Substitutions in a minibinder against pyridoxine 5'-phosphate synthase

The target was pyridoxine 5'-phosphate synthase from Wolbachia sp. subsp. Drosophila simulans.

Target sequence: MKLGVNIDHVATLRNARGTSYPDPLKAAEIAIDAGADFITVHLREDRRHIRDEDVFNLKKSISTELNLEIAATEEMLEIAKKVKPYSISIVPEKREELTTEGGLDIVNMHSKLSSIIEEMHSSSIKVSLFIDPNIDQLKYLEKLGTKPDIIEIHTGDYCDNPSEKKLQLITNAAEYVNKLGIECHAGHGITYEHAKKMTRIPHISALNIGHYLISEAVFYGLHSVVKTMKMTMSN

Starting binder sequence: GRSPNGNFTPAEDRYHARMEFHFETYQEIYEKKGARAFNRRDIAFLFRAYANFVYMGDDRLAAGAAELLRKLL

Computed backbone of the complex, before any changes:
Amino acid sequence: MKLGVNIDHVATLRNARGTSYPDPLKAAEIAIDAGADFITVHLREDRRHIRDEDVFNLKKSISTELNLEIAATEEMLEIAKKVKPYSISIVPEKREELTTEGGLDIVNMHSKLSSIIEEMHSSSIKVSLFIDPNIDQLKYLEKLGTKPDIIEIHTGDYCDNPSEKKLQLITNAAEYVNKLGIECHAGHGITYEHAKKMTRIPHISALNIGHYLISEAVFYGLHSVVKTMKMTMSN
Amino acid sequence: GRSPNGNFTPAEDRYHARMEFHFETYQEIYEKKGARAFNRRDIAFLFRAYANFVYMGDDRLAAGAAELLRKLL
Repeated sequence: MKLGVNIDHVATLRNARGTSYPDPLKAAEIAIDAGADFITVHLREDRRHIRDEDVFNLKKSISTELNLEIAATEEMLEIAKKVKPYSISIVPEKREELTTEGGLDIVNMHSKLSSIIEEMHSSSIKVSLFIDPNIDQLKYLEKLGTKPDIIEIHTGDYCDNPSEKKLQLITNAAEYVNKLGIECHAGHGITYEHAKKMTRIPHISALNIGHYLISEAVFYGLHSVVKTMKMTMSN
Repeated sequence: GRSPNGNFTPAEDRYHARMEFHFETYQEIYEKKGARAFNRRDIAFLFRAYANFVYMGDDRLAAGAAELLRKLL
């Protein structure tokens, strides 16, 4: 199972005082050395955390794939075409773009998303969609004119208040995505204990983890935290 | 493990338990992959883990960290 490390909150801390430290590129290099398989950053429209320069510096310098999380907007798609990341992840940034559970509202966005997938594929950029483990959303994947390369299952509801029912919803979502021939990832709110559970779900090929790793890194160092997470996912 | 002195705060006990988890993961990495899986950042972590276990009075974990360091240095 692959580990994607989201380093957004390294940039959050840098921006709190407008300094040059902590450096997101240095954090990415440490995470990669510890066993991260790819780096994820979210370039928000408001640039609250990651900034445009960080994305270009990461793409130029890291030895792994870069996954760029963006809103479904023309500005962000133009940036993606300039950066040429391995993949983009379409994430909601506005209330009208998300479900009550926090994933993309595919029911309302499927025509726009079809267009975005075509545009990104024309530039040889893979597309991931961030979707709830909910059949009412998942079934609308079949209405996309062009299929995404990846579905990232939103794990936030499970991670916030775990139950066997919620774990089964994630399991069913991964199975459904696999039957469509789409690569399945999972992310949001994952800790060490959650990662152990996620490794047992068939068809999930990667976890994308950010906030927990950066939070634990404050106390234990980023290298050891990422190495421990990667080992936890290998069991 | 529990606090060996009984005088540590709940927050100190949680930190100790998490450090133990990280260290035991490093022991498992050594058992499965050997010394080649470790670089200078891993060795630096193990020295920090050792120092924490000594400070907390956990002689078993301190001895374990020292043993792993001996195998790597």

All structures and binding outcomes described here were predicted by computer, and none was measured.

The first candidate carried three substitutions in the binder's first helix: R to G at position 18, F to Y at position 21 and T to I at position 25. Once these were made, binding was expected to increase relative to the starting design. R18 had lain against target Y192 and Y220, with a hydrogen bond to Y212 and a salt bridge to E216, whereas glycine only grazed Y220. Y21 kept the ring contacts with target Y192 and T228 and added a hydrogen bond to T232. I25 met target T228 and M231 as threonine had, but offered the methionine a more hydrophobic surface. The individual contributions were not separated here, and all three substitutions passed into the incumbent, the best design so far.

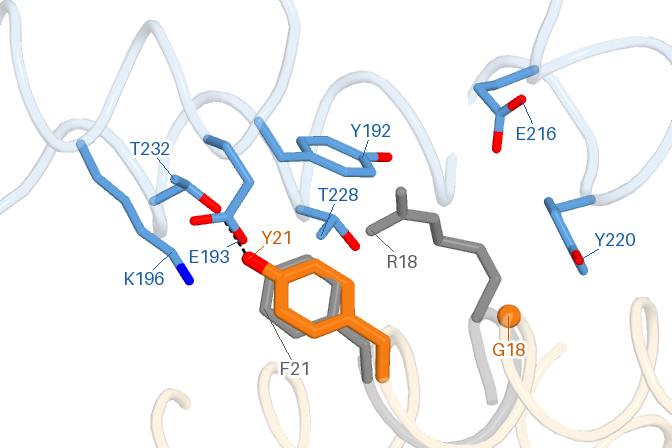
F to Y at position 21 and R to G at position 18, with old side chains gray, new ones orange and target residues, including Y192, E216, Y220 and T232, blue. Only one of the repeated predictions is pictured each time, with dashes for its possible hydrogen bonds; the discussion ignores those that don't recur across predictions.

The second candidate combined H to D at position 16 and I to A at position 29, in the first helix, with R to Y at position 41, in the second. The result was a looser predicted binder than the incumbent and was dropped. Position 16 made no lasting target contact with either side chain. A29 still reached target M231 but no longer K227. Y41 stayed against target H223 and replaced the salt bridge to D33 with simple packing. Either loss could have contributed.

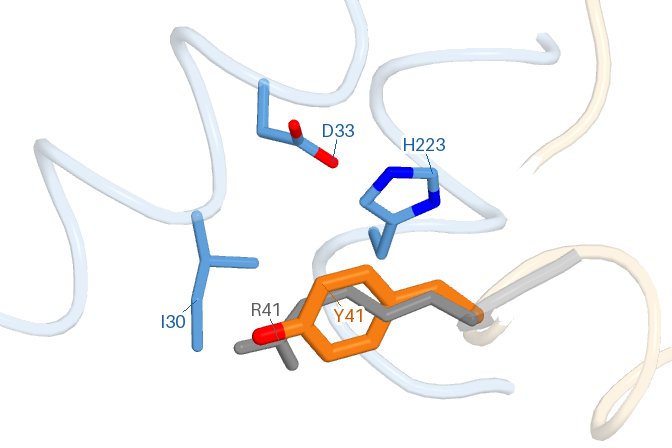
R to Y at position 41, beside target I30, D33 and H223.

The third candidate introduced Y to F at position 15, H to Y at position 22 and R to T at position 41. Predicted binding worsened slightly, and the incumbent stood. In the first helix, F15 retained target Y220 but lost F219, while the larger Y22 added contact with target V225 and a hydrogen bond to E216. The short, neutral T41 gave up the salt bridge to target D33, and binder Y21 lost its hold on target T228 and T232. These losses may have outweighed the new contacts.

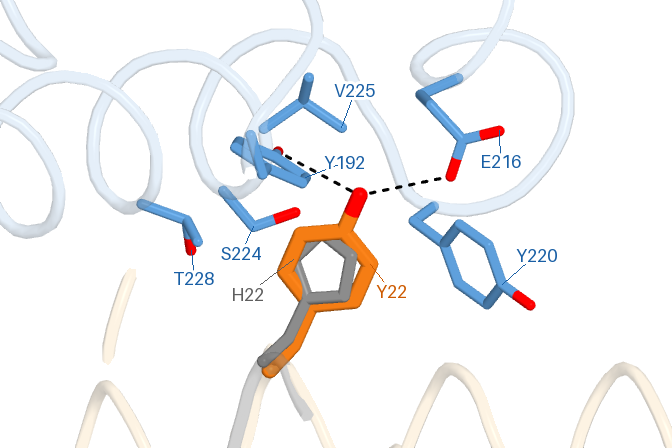
H to Y at position 22, among target Y192, E216, Y220, V225 and T228.

When the binder acquired Y to M at position 15 and F to L at position 45, the complex was predicted to be less stable, and neither substitution was kept. M15 still touched target F219 and Y220, and L45, in the second helix, still touched target S224. Elsewhere, binder H22 shifted its contacts toward target S224 and V225, and binder R41 lost its salt bridge. Flat aromatic rings may have fitted these surfaces better than aliphatic chains did.

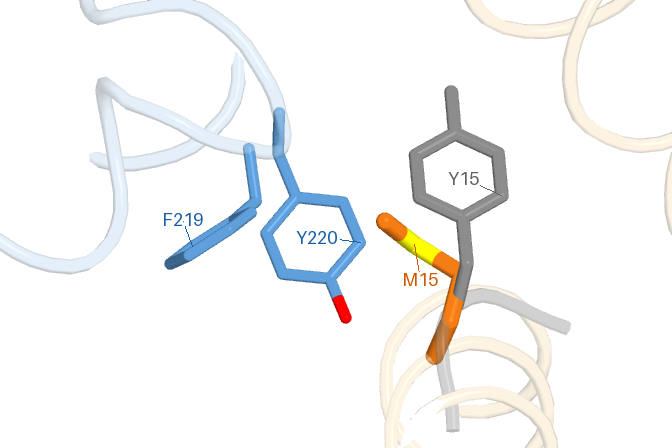
Y to M at position 15, next to target F219 and Y220.

The fifth candidate, carrying Y to V at position 21 and N to E at position 39, greatly underperformed the incumbent in predicted binding and was discarded. Y21 had engaged target Y192, T228 and T232, and the loop residue N39 had hydrogen bonded to target D33. The new binder could not be placed reliably on the target, so its contacts were unknown. On chemical grounds, valine lacked the reach of tyrosine, and glutamate might have been repelled by the aspartate.

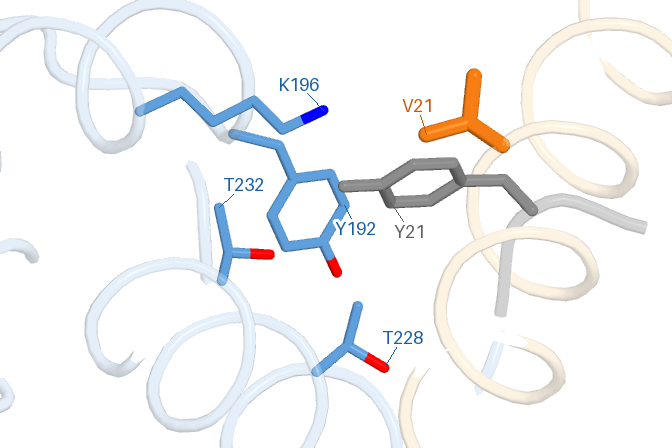
Y to V at position 21, with target Y192, K196, T228 and T232.

Once G to R at position 18 was made alone, binding was expected to decrease relative to the incumbent, so glycine stayed. Where glycine had only brushed target Y220, the restored arginine rested on Y192 and Y220 and formed a salt bridge with E216. Those apparently favorable contacts did not explain the result. Binder Y26 lost contact with target S224, so accommodating the long side chain may have disturbed the seating of the helix.

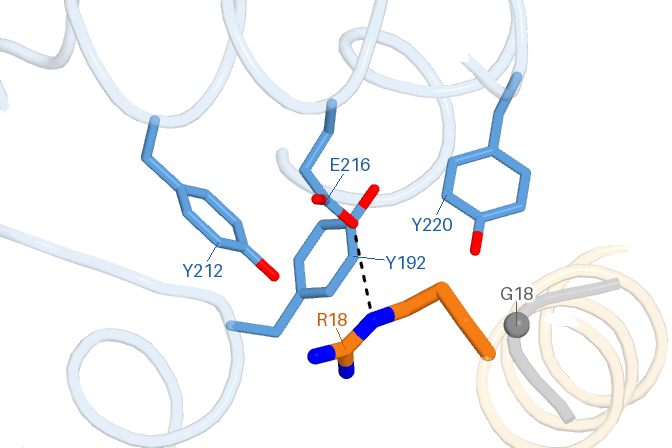
G to R at position 18, near target Y192, Y212, E216 and Y220.

The seventh candidate joined G to R at position 18 with Y to F at position 21 and I to V at position 25. It was modelled as a looser binder than the incumbent and was set aside. R18 formed salt bridges with target E193 and E216, F21 lacked the hydroxyl that had bonded to target T232, and V25 preserved the contacts of isoleucine. Since arginine alone had been unfavorable, the decline could not be assigned to the other two substitutions.

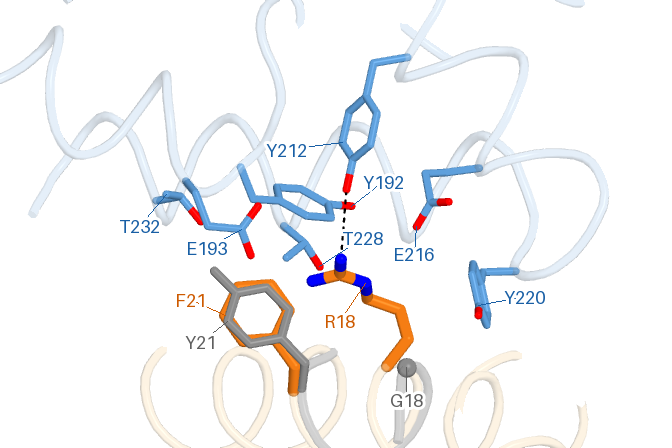
Y to F at position 21 and G to R at position 18, with target Y192, E193, E216 and T232.

With A to R at position 51, in the second helix, predicted binding improved, and this candidate became the incumbent. Neither alanine nor arginine made a persistent contact with the target, so the contacts offered no explanation. An indirect effect of the added charge was possible.

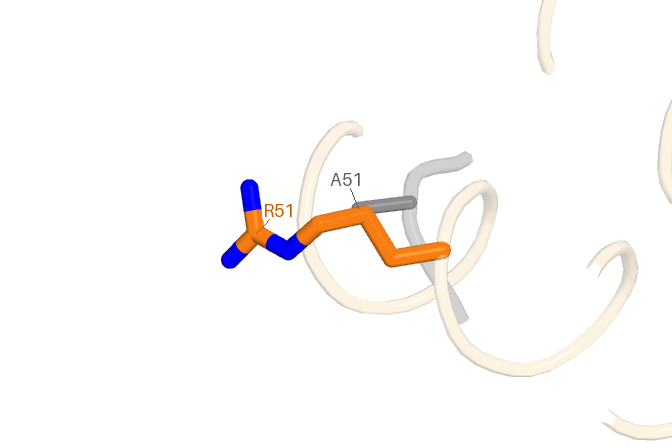
A to R at position 51, with no target residue near enough to be drawn.

When the binder took on Y to H at position 21 and R to Y at position 41, the modelled complex became less stable, and the incumbent was retained. Y21 had spanned target Y192, K196 and T228 and bonded to T232, but the smaller histidine reached only Y192. Y41 lay against target D33 and H223, without the salt bridge or the I30 contact that arginine had made. The shrunken footprint at position 21 was a plausible cause, though it was not isolated.

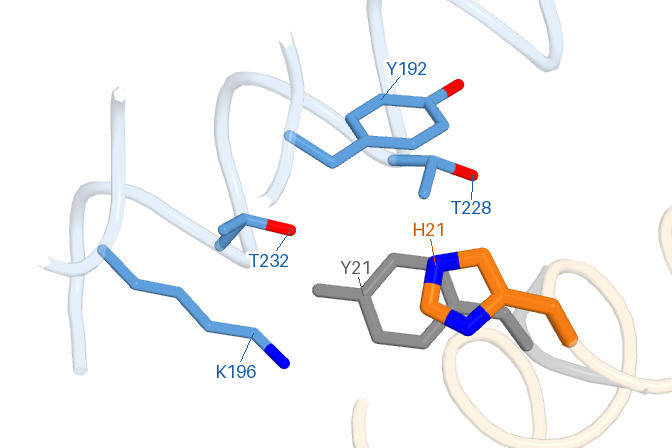
Y to H at position 21, alongside target Y192, K196, T228 and T232.

The tenth candidate, bearing H to Q at position 22 and R to Y at position 41, outperformed the incumbent in predicted binding, and both substitutions were carried forward. Like histidine, Q22 sat against target Y220 and T228, but it left Y192 and hydrogen bonded to S224 instead. Y41 again lay against target D33 and H223. The flexible amide may have suited the serine hydroxyl well. However, Y41 had appeared only alongside other substitutions, so its own effect remained unresolved.

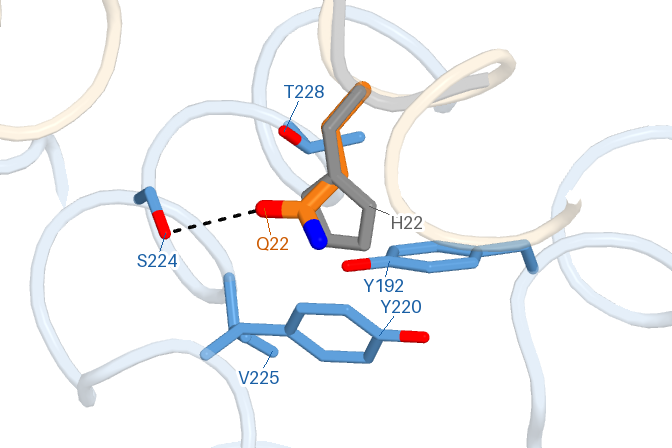
H to Q at position 22, among target Y192, Y220, S224 and T228.

After I to V at position 25, binding was expected to stay about level with the incumbent, and isoleucine was kept. Both branched hydrophobic side chains contacted target T228 and M231, which suggested that the extra carbon of isoleucine mattered little.

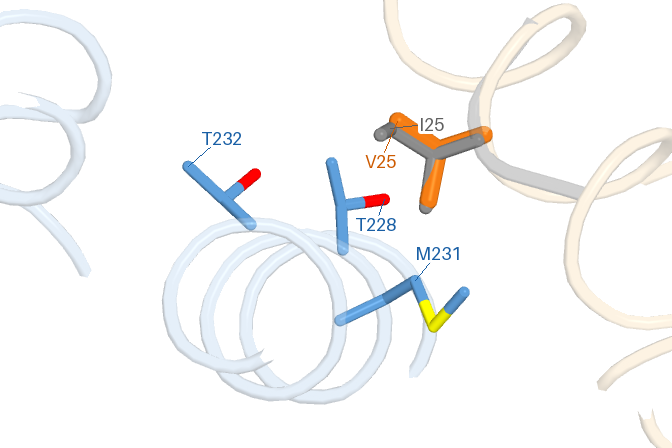
I to V at position 25, beside target T228, M231 and T232.

The twelfth candidate had K to Q at position 32, in the first helix, and was predicted to bind about as tightly as the incumbent, which remained in place. Glutamine maintained contact with target M231 but lost the hydrogen bond from lysine to target N235. That bond therefore appeared dispensable.

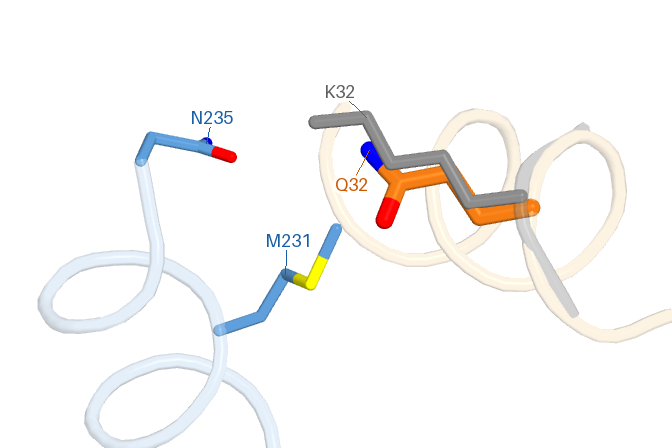
K to Q at position 32, next to target M231 and N235.

With Y to F at position 21 and Q to H at position 22, predicted binding worsened sharply, and neither reversion was adopted. F21 kept target Y192 and T228 but lost K196 and the hydrogen bond to T232. H22 bonded to target Y192 and T228 in place of S224. The size of the decline suggested that the tyrosine hydroxyl, the glutamine amide or both were important.

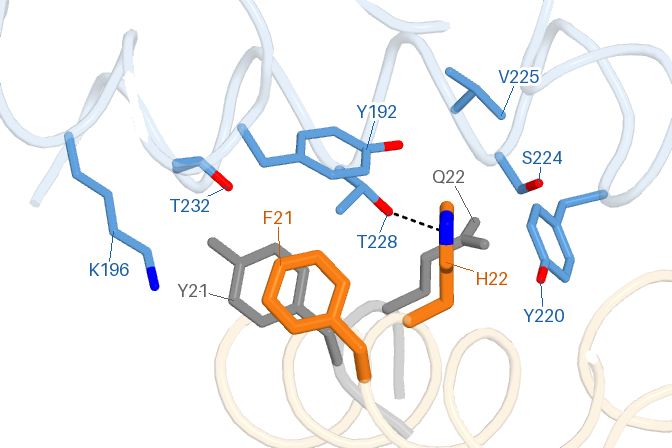
Q to H at position 22 and Y to F at position 21, with target Y192, K196, S224, T228 and T232.

When the binder acquired only Y to Q at position 21, the complex was predicted to be far less stable, and tyrosine was retained. Glutamine touched target Y192 and found a hydrogen bond to E193, but abandoned K196, T228 and T232. The backbone hydrogen bond between binder Y15 and target Y220 also disappeared. A new polar contact apparently could not replace the broad ring and its hydroxyl.

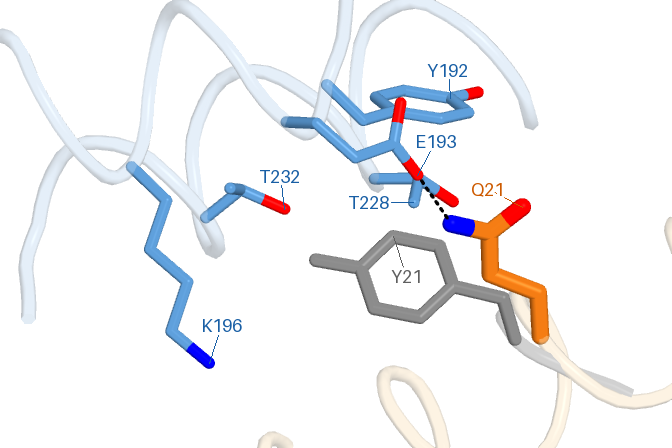
Y to Q at position 21, near target Y192, E193, K196, T228 and T232.

The best design overall was the tenth candidate, which differed from the start by G18, Y21, Q22, I25, Y41 and R51. It was predicted to bind far better than the starting design, with moderate confidence in the modelled interface.

Final binder sequence: GRSPNGNFTPAEDRYHAGMEYQFEIYQEIYEKKGARAFNRYDIAFLFRAYRNFVYMGDDRLAAGAAELLRKLL

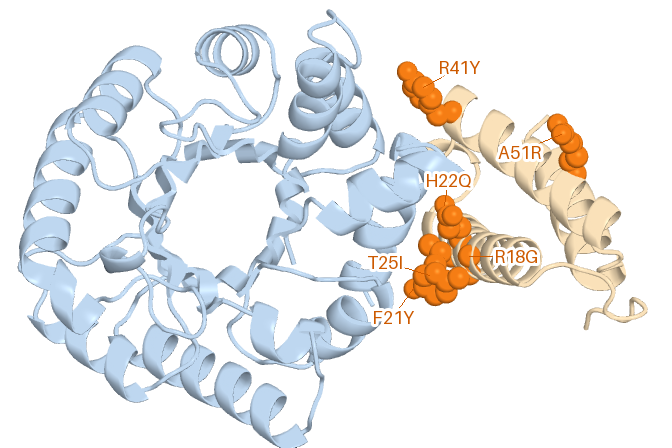
The whole final complex, with the target pale blue, the binder pale orange and side chains that differ from the start as orange spheres.

Overall, the predictions favored a binder helix laid across target Y192 and the helical surface from F219 to T232. The clearest preference was for tyrosine at binder position 21, with its ring on target Y192, K196 and T228 and its hydroxyl at T232. Glycine was preferred to arginine at position 18. Glutamine at position 22, bonded to target S224, was favored in combination with tyrosine at position 41, against target D33 and H223. Arginine at position 51 helped without a steady contact, while position 25 accepted isoleucine or valine and position 32 lysine or glutamine.

Evidence from combined substitutions, which was less certain, supported keeping aromatic side chains at binder positions 15 and 45, isoleucine at position 29 against target K227 and M231, and asparagine at position 39 beside target D33. The predictions argued against shrinking the side chain at position 21, and against restoring arginine at position 18 even though it supplied a salt bridge.